The target is an RNA pseudouridine synthase from Spirochaetota, possibly a single domain of it.

Target sequence: MKINYQLIFENDDFLVVNKMPGVLIIPDRFDPEIMTLQEMIEEKTGKPVFVVHRIDKNTSGLTVFAKNKKSHASLNKLFMEKDIQKTYLALVKGYFAHEHFEASYPLRELKSGKTIVDLKDGKEAVTSFSLLEKFRDYSLVQAEPKTGKMHQIRVHLSFMGTPILCDDLYGFKKPLLLSSLKKKNFKLQDEEEEKPLIARTALHAYKIAFHWKGKKDFSFEAPLPKDFKAVLTQLSKYNKEIF

Starting minibinder sequence: MMEIDDVDVDALTPEEQEKFLEMLIEHGEVVTEQGKKGGLTKEQYIAALKFSAVQVYEIILDDRAKAEEQ

This is the structural model for those sequences.
């Protein structure tokens, strides 16, 4: 059985899940029969849920759904007014020299489905970055988007010269192999392929926090997926920073 | 996915070439200032400039497609 999501929290108004990578939130235009996260939740619960925000297919982590129309309207307002604090973790290729950096590069969506920096005609897009850990050839960064443009974190990091590891649109899609971290003559047996540590955009929606309608503050955290944790463990062993 | 080798400046009209150059300079200045402040390696800086050039080319193609639809 593949696990497509993990329930983190549920009340009468909303639910919060930890989405696995490779799961769509809304239907794909070219293959609408691919089951979405919304449909998976509705099938399991027997009740409708409402989309209030999205993360990319290959991004893992926190996703919030409204459970009724009133909560749907309230949550949409929170997301539109930027009253939700969101924290992502990203593994980037290369040296990230800033302890803190605010990227304010306007973004434009293309008909192709890609997003690009357009300094003249792009729409405002702001992401705060913080360095969490240095490795020799990689960095772990925290991203706090202040706006919600499509692919925003991914494009901002690539424009900064530090693309997210395994990003198929804005970086190098090449999967990360343990043998490439060891950088020795690594002989595989004939007809066996080394299984990658990670083969998808190394981006995780780690935390969400917001104030709910005068009731109380909510804060949620999604545990790192196995592939993300495996990469961090192996980088600590074989890709330590050298002074 | 478009890469730097797919950028064909000679296939652009003279007006599009002028726009490409203007935007390439503007984006390149931002990338250069980041590189100075952020301590990018030469390899990272070159990669960022290539990424920016591809993005400028895609803007021009997208603008062309929009104009042709009108």
């Amino acid at each position: 059985m593949k696990i497509n999501y993990q329930l983190i929290f549920e009340n009468d108004d909303f639910l919060v899940v930890n989405k696995m990578p490779g799961v769509l939130i809304i239907p794909d235009r070219f293959d609408p029969e691919i089951m979405t996260l919304q449909e998976m939740i509705e099938e399991k619960t027997g009740k409708p849920v409402f989309v209030v925000h999205r993360i990319d297919k290959n991004t893992s982590g926190l996703t919030v759904f409204a459970k009724n129309k009133k909560s749907h309207a309230s949550l949409n307002k929170l997301f539109m007014e930027k009253d939700i604090q969101k924290t992502y973790l990203a593994l980037v290729k290369g040296y990230f020299a800033h302890e803190h950096f605010e990227a304010s590069y306007p973004l434009r969506e293309l008909k192709s489905g890609k997003t690009i920096v357009d300094l003249k005609d792009g729409k405002e897009a702001v992401t705060s970055f913080s360095l969490l850990e240095k490795f020799r050839d990689y960095s772990l960064v925290q991203a706090e988007p202040k706006t919600g443009k499509m692919h925003q974190i991914r494009v901002h990091l690539s424009f900064m010269g530090t693309p997210i590891l395994c990003d198929d649109l804005y970086g190098f899609k090449k999967p990360l192999l343990l043998s490439s971290l060891k950088k020795k003559n690594f002989k595989l047996q004939d007809e066996e392929e080394e299984k990658p540590l990670i083969a998808r955009t190394a981006l995780h929606a780690y935390k969400i926090a917001f104030h709910w309608k005068g009731k109380k503050d909510f804060s949620f955290e999604a545990p790192l997926p196995k592939d993300f944790k495996a990469v961090l463990t192996q980088l600590s062993k074989y890709n330590k920073e050298i002074f | 996915m478009m890469e730097i080798d797919d950028v064909d400046v000679d296939a652009l009209t003279p007006e599009e070439q002028e726009k490409f150059l203007e935007m390439l300079i503007e984006h390149g200045e931002v990338v250069t200032e980041q590189g100075k402040k952020g301590g990018l390696t030469k390899e990272q800086y070159i990669a960022a400039l290539k990424f920016s050039a591809v993005q400028v080319y895609e803007i021009i193609l997208d603008d062309r497609a929009k104009a042709e639809e009108q």

All structures here are computed, so every effect on binding is a prediction rather than a measurement.

## Mutant 1: Val31Ala

Val31Ala, in the binder's first helix, is predicted to impair binding severely. Val31 rests against target Phe159, and with alanine there the binder has no reliable modelled position. Alanine lacks valine's branching methyl groups, so this hydrophobic contact probably needs their bulk. The starting design remains the parent sequence, the best so far and the basis for the next mutant.

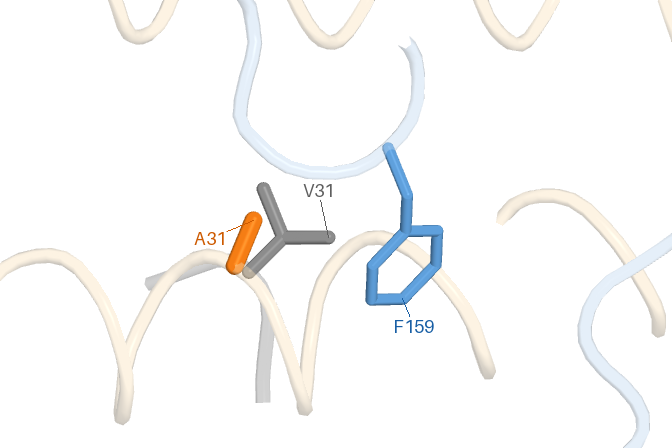
Val31Ala beside target Phe159, with the old side chain in gray, the new one in orange and the target in blue. Only one of the repeated predictions is pictured each time, with dashes for its possible hydrogen bonds; some don't hold up in repeat predictions, and the text doesn't count them.

## Mutant 2: Phe51Leu and Gln55Asp

Together, Phe51Leu and Gln55Asp in the second helix greatly impair predicted binding. In the parent sequence, Phe51 meets target Ser158, Phe159 and Tyr170, while Gln55 touches target Ile116. The mutant cannot be placed with confidence. Losing the broad aromatic ring could be responsible, as could putting a charge beside a hydrophobic residue.

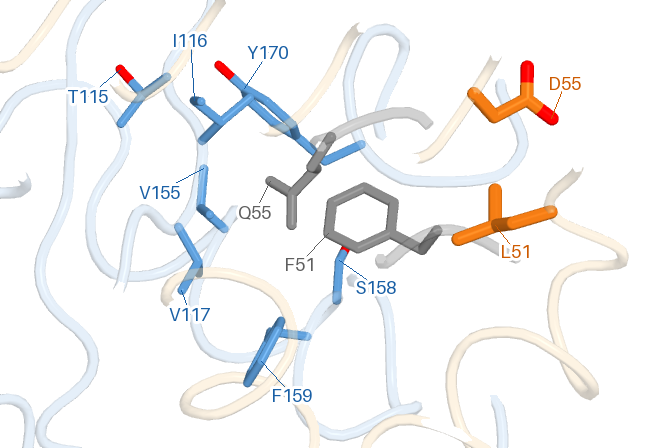
Phe51Leu and Gln55Asp overlaid on the parent's pose, near target Ile116, Ser158, Phe159 and Tyr170.

## Mutant 3: His27Asp and Gln44His

This mutant combines His27Asp in the first helix with Gln44His in the second, and is predicted to bind far more weakly. Both original residues hydrogen-bond to the target's backbone, His27 at Val117 and Gln44 at Tyr95. Such bonds depend on reach and geometry, which either replacement might spoil, but no dependable complex emerges to check this.

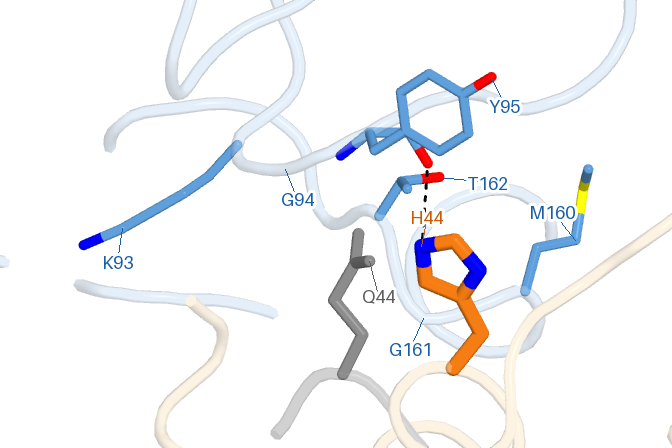
Gln44His with target Tyr95, Gly161 and Thr162.

## Mutant 4: Gly38Phe

Gly38Phe, at the end of the first helix, is predicted to improve binding. Glycine has no side chain and only grazes the target loop around His98. Phenylalanine reaches target Phe96, His98, Phe101 and Met160, apparently filling a largely hydrophobic space that was vacant. Elsewhere, binder Gln55 gains a hydrogen bond to the backbone of target Val117, while binder His27 loses contact with target Phe159. Phe38 joins the parent sequence.

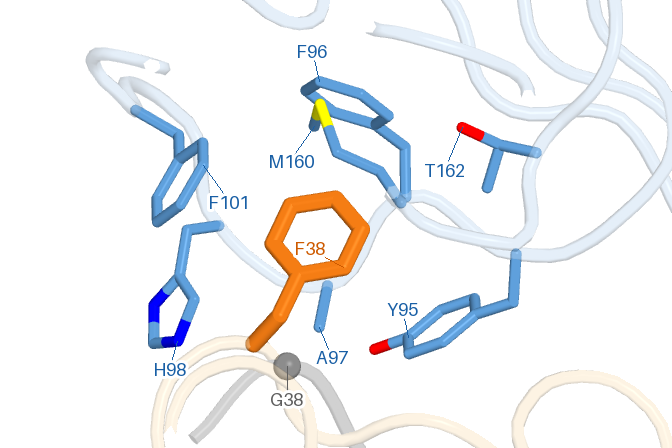
Gly38Phe among target Phe96, His98, Phe101 and Met160.

## Mutant 5: Val30Leu and Gln55Ile

Pairing Val30Leu with Gln55Ile, one edit in each helix, impairs predicted binding sharply. Leu30 keeps valine's contacts with target Leu119 and Phe159 but loses Tyr105. Ile55 still touches target Ile116, yet its hydrocarbon side chain cannot make glutamine's hydrogen bond to the target's Val117 backbone. Either loss could explain why these more hydrophobic residues do not pay off.

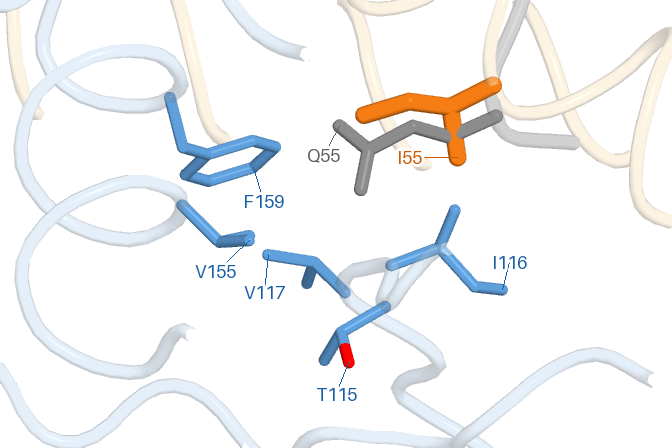
Gln55Ile with target Thr115, Ile116 and Val117.

## Mutant 6: Phe51Glu and Asp62Gln

With Phe51Glu and Asp62Gln in the second helix, binding is predicted to be heavily impaired, and no convincing complex forms in the model. Glutamate puts a charge where the binder's ring lay against target Val155, Ser158, Phe159 and Tyr170, and burying an unpaired charge is usually costly. Glutamine removes the charge that paired binder Asp62 with target Arg108. Both edits are plausible causes.

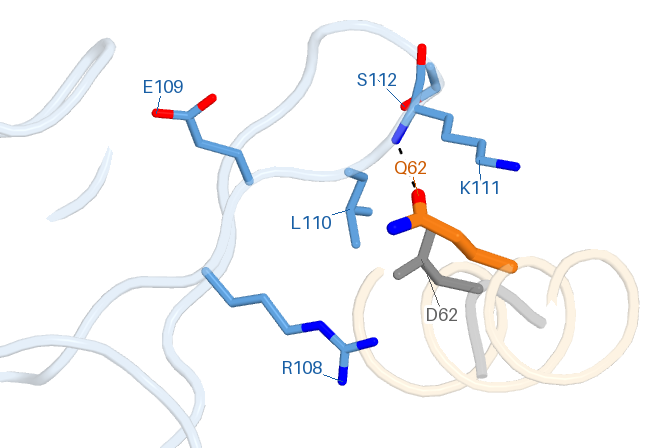
Asp62Gln near target Arg108, Leu110 and Lys111.

## Mutant 7: Gln34Met and Glu58Asp

Gln34Met in the first helix and Glu58Asp in the second together improve predicted binding. Gln34 hydrogen-bonds to target Tyr105, whereas methionine lies against Tyr105, Phe159 and Met160, a surface that seems to suit a flexible nonpolar chain. The shorter Asp58 keeps the salt bridge to target Lys114 but no longer reaches Leu110. Binder Gln44 and Ala47 also gain contacts with target Thr162 and Gly161, respectively. Both edits are carried forward, with their separate contributions unresolved.

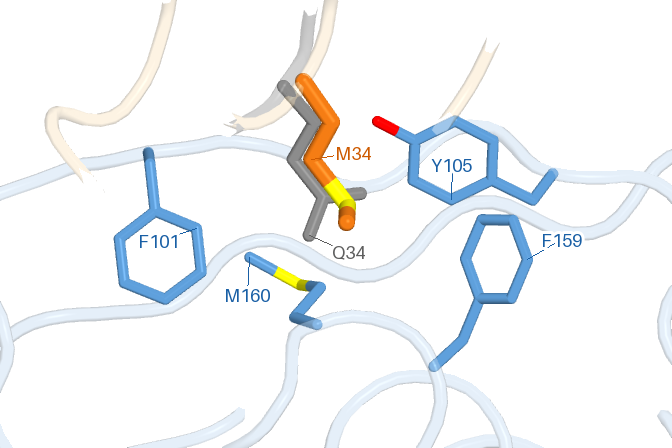
Gln34Met beside target Tyr105, Phe159 and Met160.

## Mutant 8: His27Tyr and Lys66Glu

His27Tyr with Lys66Glu is predicted to impair binding greatly. Binder His27 hydrogen-bonds to the backbone of target Val117, while Lys66, late in the binder's second helix, sits near the similarly positive target Arg108. Reversing that charge looks attractive on paper, yet the mutant's placement is uncertain. The contacts do not explain the result or identify the edit responsible.

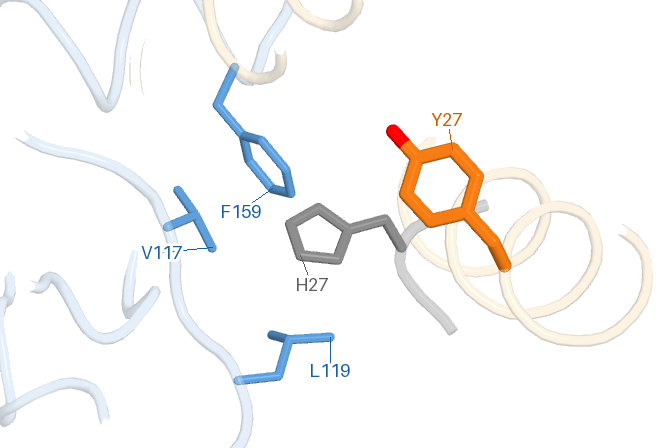
His27Tyr overlaid on the parent's pose, with target Val117, Leu119 and Phe159.

## Mutant 9: Ala47Phe and Glu69Arg

The second-helix edits Ala47Phe and Glu69Arg bring a steep fall in predicted binding and leave no trustworthy pose. Binder Ala47 sits against target Gly161, where a large ring may have no room. Binder Glu69 forms a salt bridge with target Lys111, so arginine could turn attraction into repulsion.

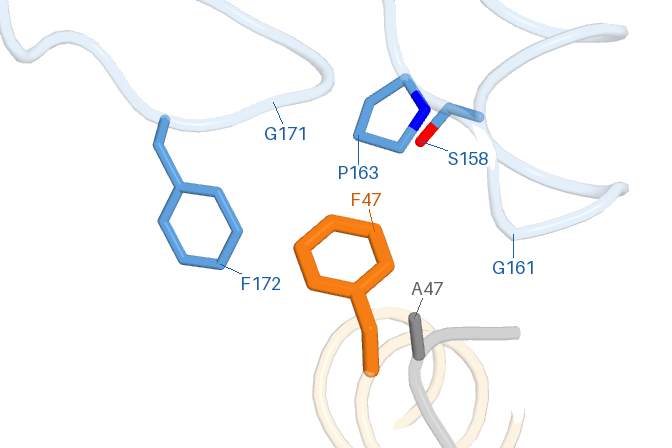
Ala47Phe near target Ser158, Gly161, Pro163 and Phe172.

## Mutant 10: Phe51Ile and Asp62Gln

When Phe51Ile accompanies Asp62Gln, predicted binding is strongly impaired. Ile51 touches only target Ser158, giving up Val155, Phe159 and Tyr170. Gln62 retains the contact with target Leu110 and the hydrogen bond to the Lys111 backbone, but loses the salt bridge to Arg108. Binder Gln44 and Ala47 also lose touch with target Gly161. The likely lesson is that the ring, the charge or both matter, and the parent sequence keeps both.

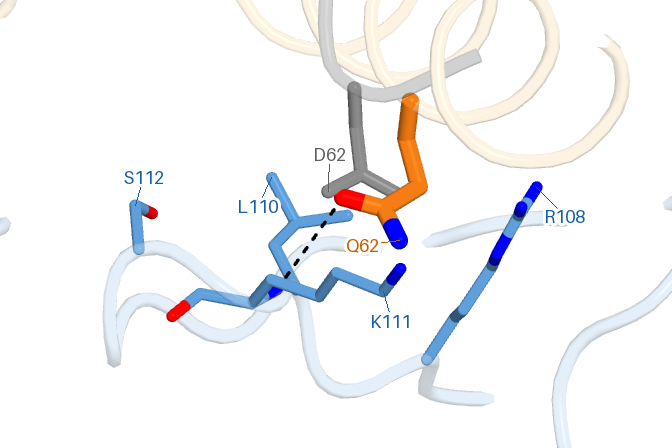
Asp62Gln with target Arg108, Leu110, Lys111 and Ser112.

## Mutant 11: His27Tyr and Leu40Met

His27Tyr, now paired with Leu40Met in the loop between the helices, is predicted to improve binding. Tyr27 preserves histidine's interactions with target Val117 and adds both packing and a backbone hydrogen bond at Leu119. Met40 settles against target Met160, which leucine hardly reaches, and binder Phe38 adds contacts with target Phe96 and Thr162.

Both edits enter the parent sequence. Tyrosine evidently can fit at position 27, which points to Lys66Glu, or that particular combination, as the trouble in mutant 8.

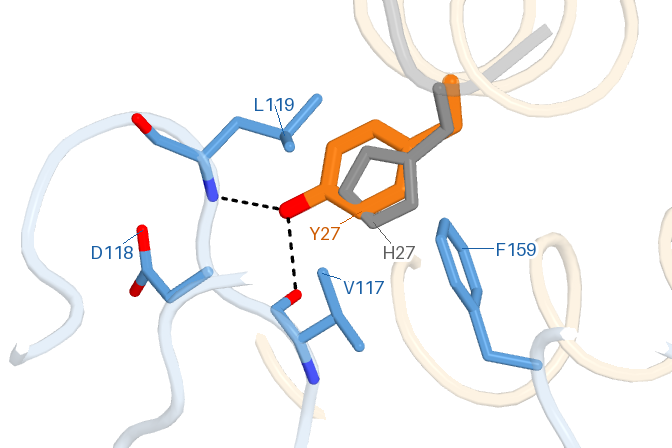
His27Tyr alongside target Val117, Asp118 and Leu119.

## Mutant 12: Glu26Gln and Lys37Arg

Glu26Gln and Lys37Arg, both in the first helix, leave predicted binding essentially unchanged. Binder residue 26 touches target Leu119 either way. Lys37 only brushes the target, whereas Arg37 lies against target Phe101 and hydrogen-bonds to Tyr105 and the Glu102 backbone. Those bonds may merely repay the cost of displacing water and ordering a long side chain. Neither edit is kept.

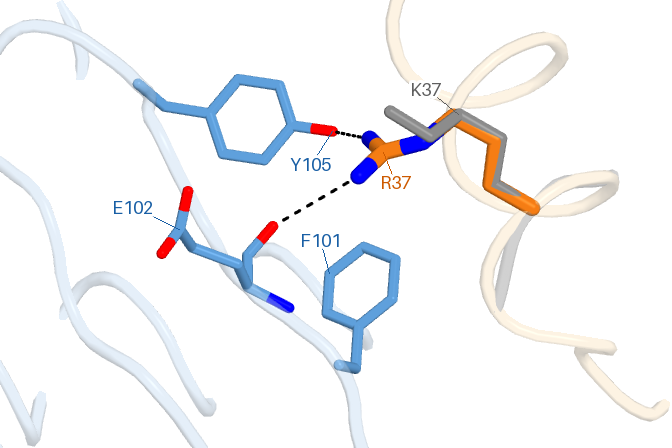
Lys37Arg with target Phe101, Glu102 and Tyr105.

## Mutant 13: Glu26Val and Gln55Tyr

Combining Glu26Val and Gln55Tyr is predicted to impair binding drastically. In the parent sequence, Glu26 touches target Leu119, and Gln55 fits against target Ile116 and Val117, hydrogen-bonding to the latter's backbone. Tyrosine may be unable to reproduce that fit, and valine is a poorer helix former than glutamate. Without a credible pose, both explanations remain tentative.

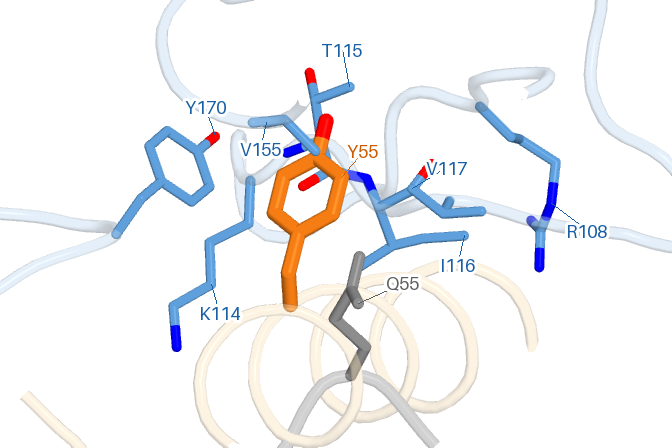
Gln55Tyr overlaid on the parent's pose, near target Ile116, Val117, Val155 and Tyr170.

## Mutant 14: Lys37Ile and Gly39Ala

Lys37Ile and Gly39Ala, flanking binder Phe38, make no appreciable difference to predicted binding. Isoleucine makes fuller contact with target Phe101 than lysine does, while Ala39, like glycine, only skims target Ala97 and His98. These positions appear peripheral, and the parent sequence stays as it is.

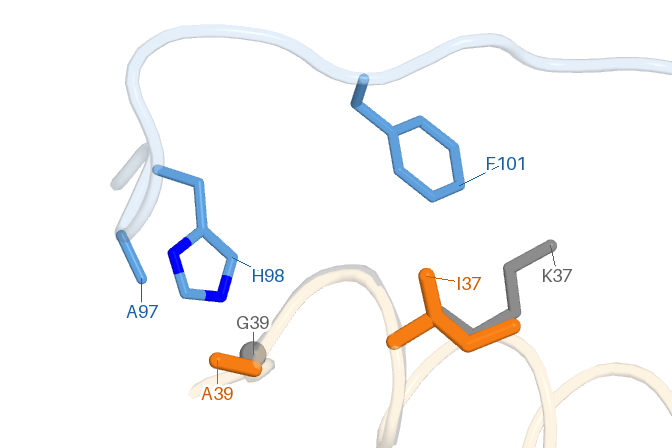
Lys37Ile and Gly39Ala beside target Ala97, His98 and Phe101.

## Mutant 15: Met34Gln and Met40Leu

Met34Gln and Met40Leu restore two starting residues and impair predicted binding. Gln34 recovers its hydrogen bond to target Tyr105 but gives up methionine's contacts with Phe159 and Met160. Leu40 likewise falls short of target Met160, and contacts with target Gly161 and Thr162 are lost nearby. This supports the value of the binder's methionines as a pair, probably for covering hydrophobic surface.

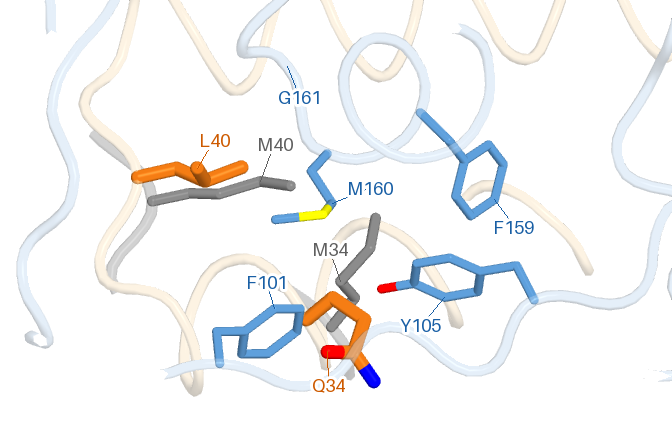
Met34Gln and Met40Leu with target Tyr105, Phe159 and Met160.

## Mutant 16: Met34Phe

On its own, Met34Phe is predicted to impair binding. The ring meets the same target residues as methionine: Tyr105, Phe159 and Met160. Although some contacts appear elsewhere, binder Val30 loses target Tyr105 and binder Ala47 loses target Gly161. A rigid ring may nudge its neighbors out of place where flexible methionine can adapt, and Met34 stays.

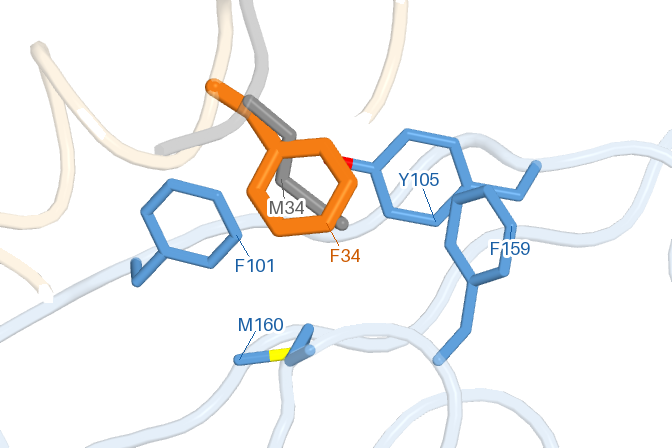
Met34Phe among target Phe101, Tyr105, Phe159 and Met160.

## What this target wants from a binder

The best design is mutant 11, which carries His27Tyr, Gln34Met, Gly38Phe, Leu40Met and Glu58Asp. It is predicted to bind far better than the starting design, with a confidently modelled interface.

Final sequence: MMEIDDVDVDALTPEEQEKFLEMLIEYGEVVTEMGKKFGMTKEQYIAALKFSAVQVYDIILDDRAKAEEQ

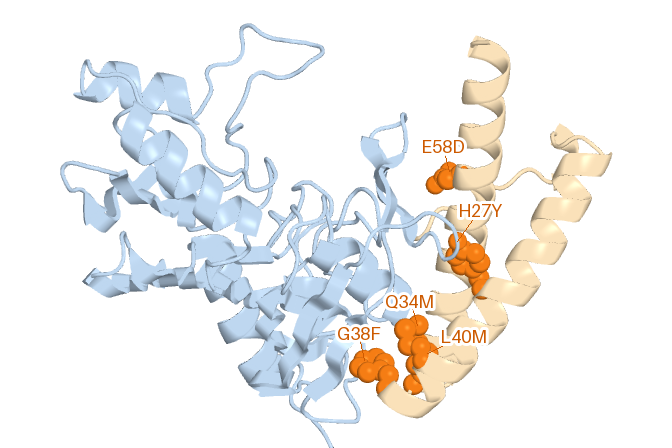
The whole final complex, with the target in pale blue, the binder in pale orange and side chains that differ from the start as orange spheres.

The predictions favor well-fitted hydrophobic coverage around target Phe159 and Met160. On the binder, single edits support valine over alanine at 31, phenylalanine over glycine at 38, and methionine over phenylalanine at 34. Paired edits also suggest keeping Val30, Met40, a small Ala47 and an aromatic Phe51.

Beside that patch, the favored design hydrogen-bonds to the target's backbone, with binder Tyr27 reaching target Val117 and Leu119, Gln55 reaching Val117, and Gln44 reaching Tyr95. Acidic binder residues at 58, 62 and 69 pair with target Lys114, Arg108 and Lys111, respectively. The evidence for these polar positions comes from paired edits, so their individual weight is uncertain.

The predictions argue against shrinking binder Val31 or placing phenylalanine at 34 and, more tentatively, against replacing Phe51 or Gln55, enlarging Ala47, neutralizing Asp62 or reversing the charges at 66 and 69. Extra contacts from binder position 37 bring no evident predicted gain. The models favor side chains that fill open hydrophobic space while preserving the surrounding backbone hydrogen bonds and salt bridges.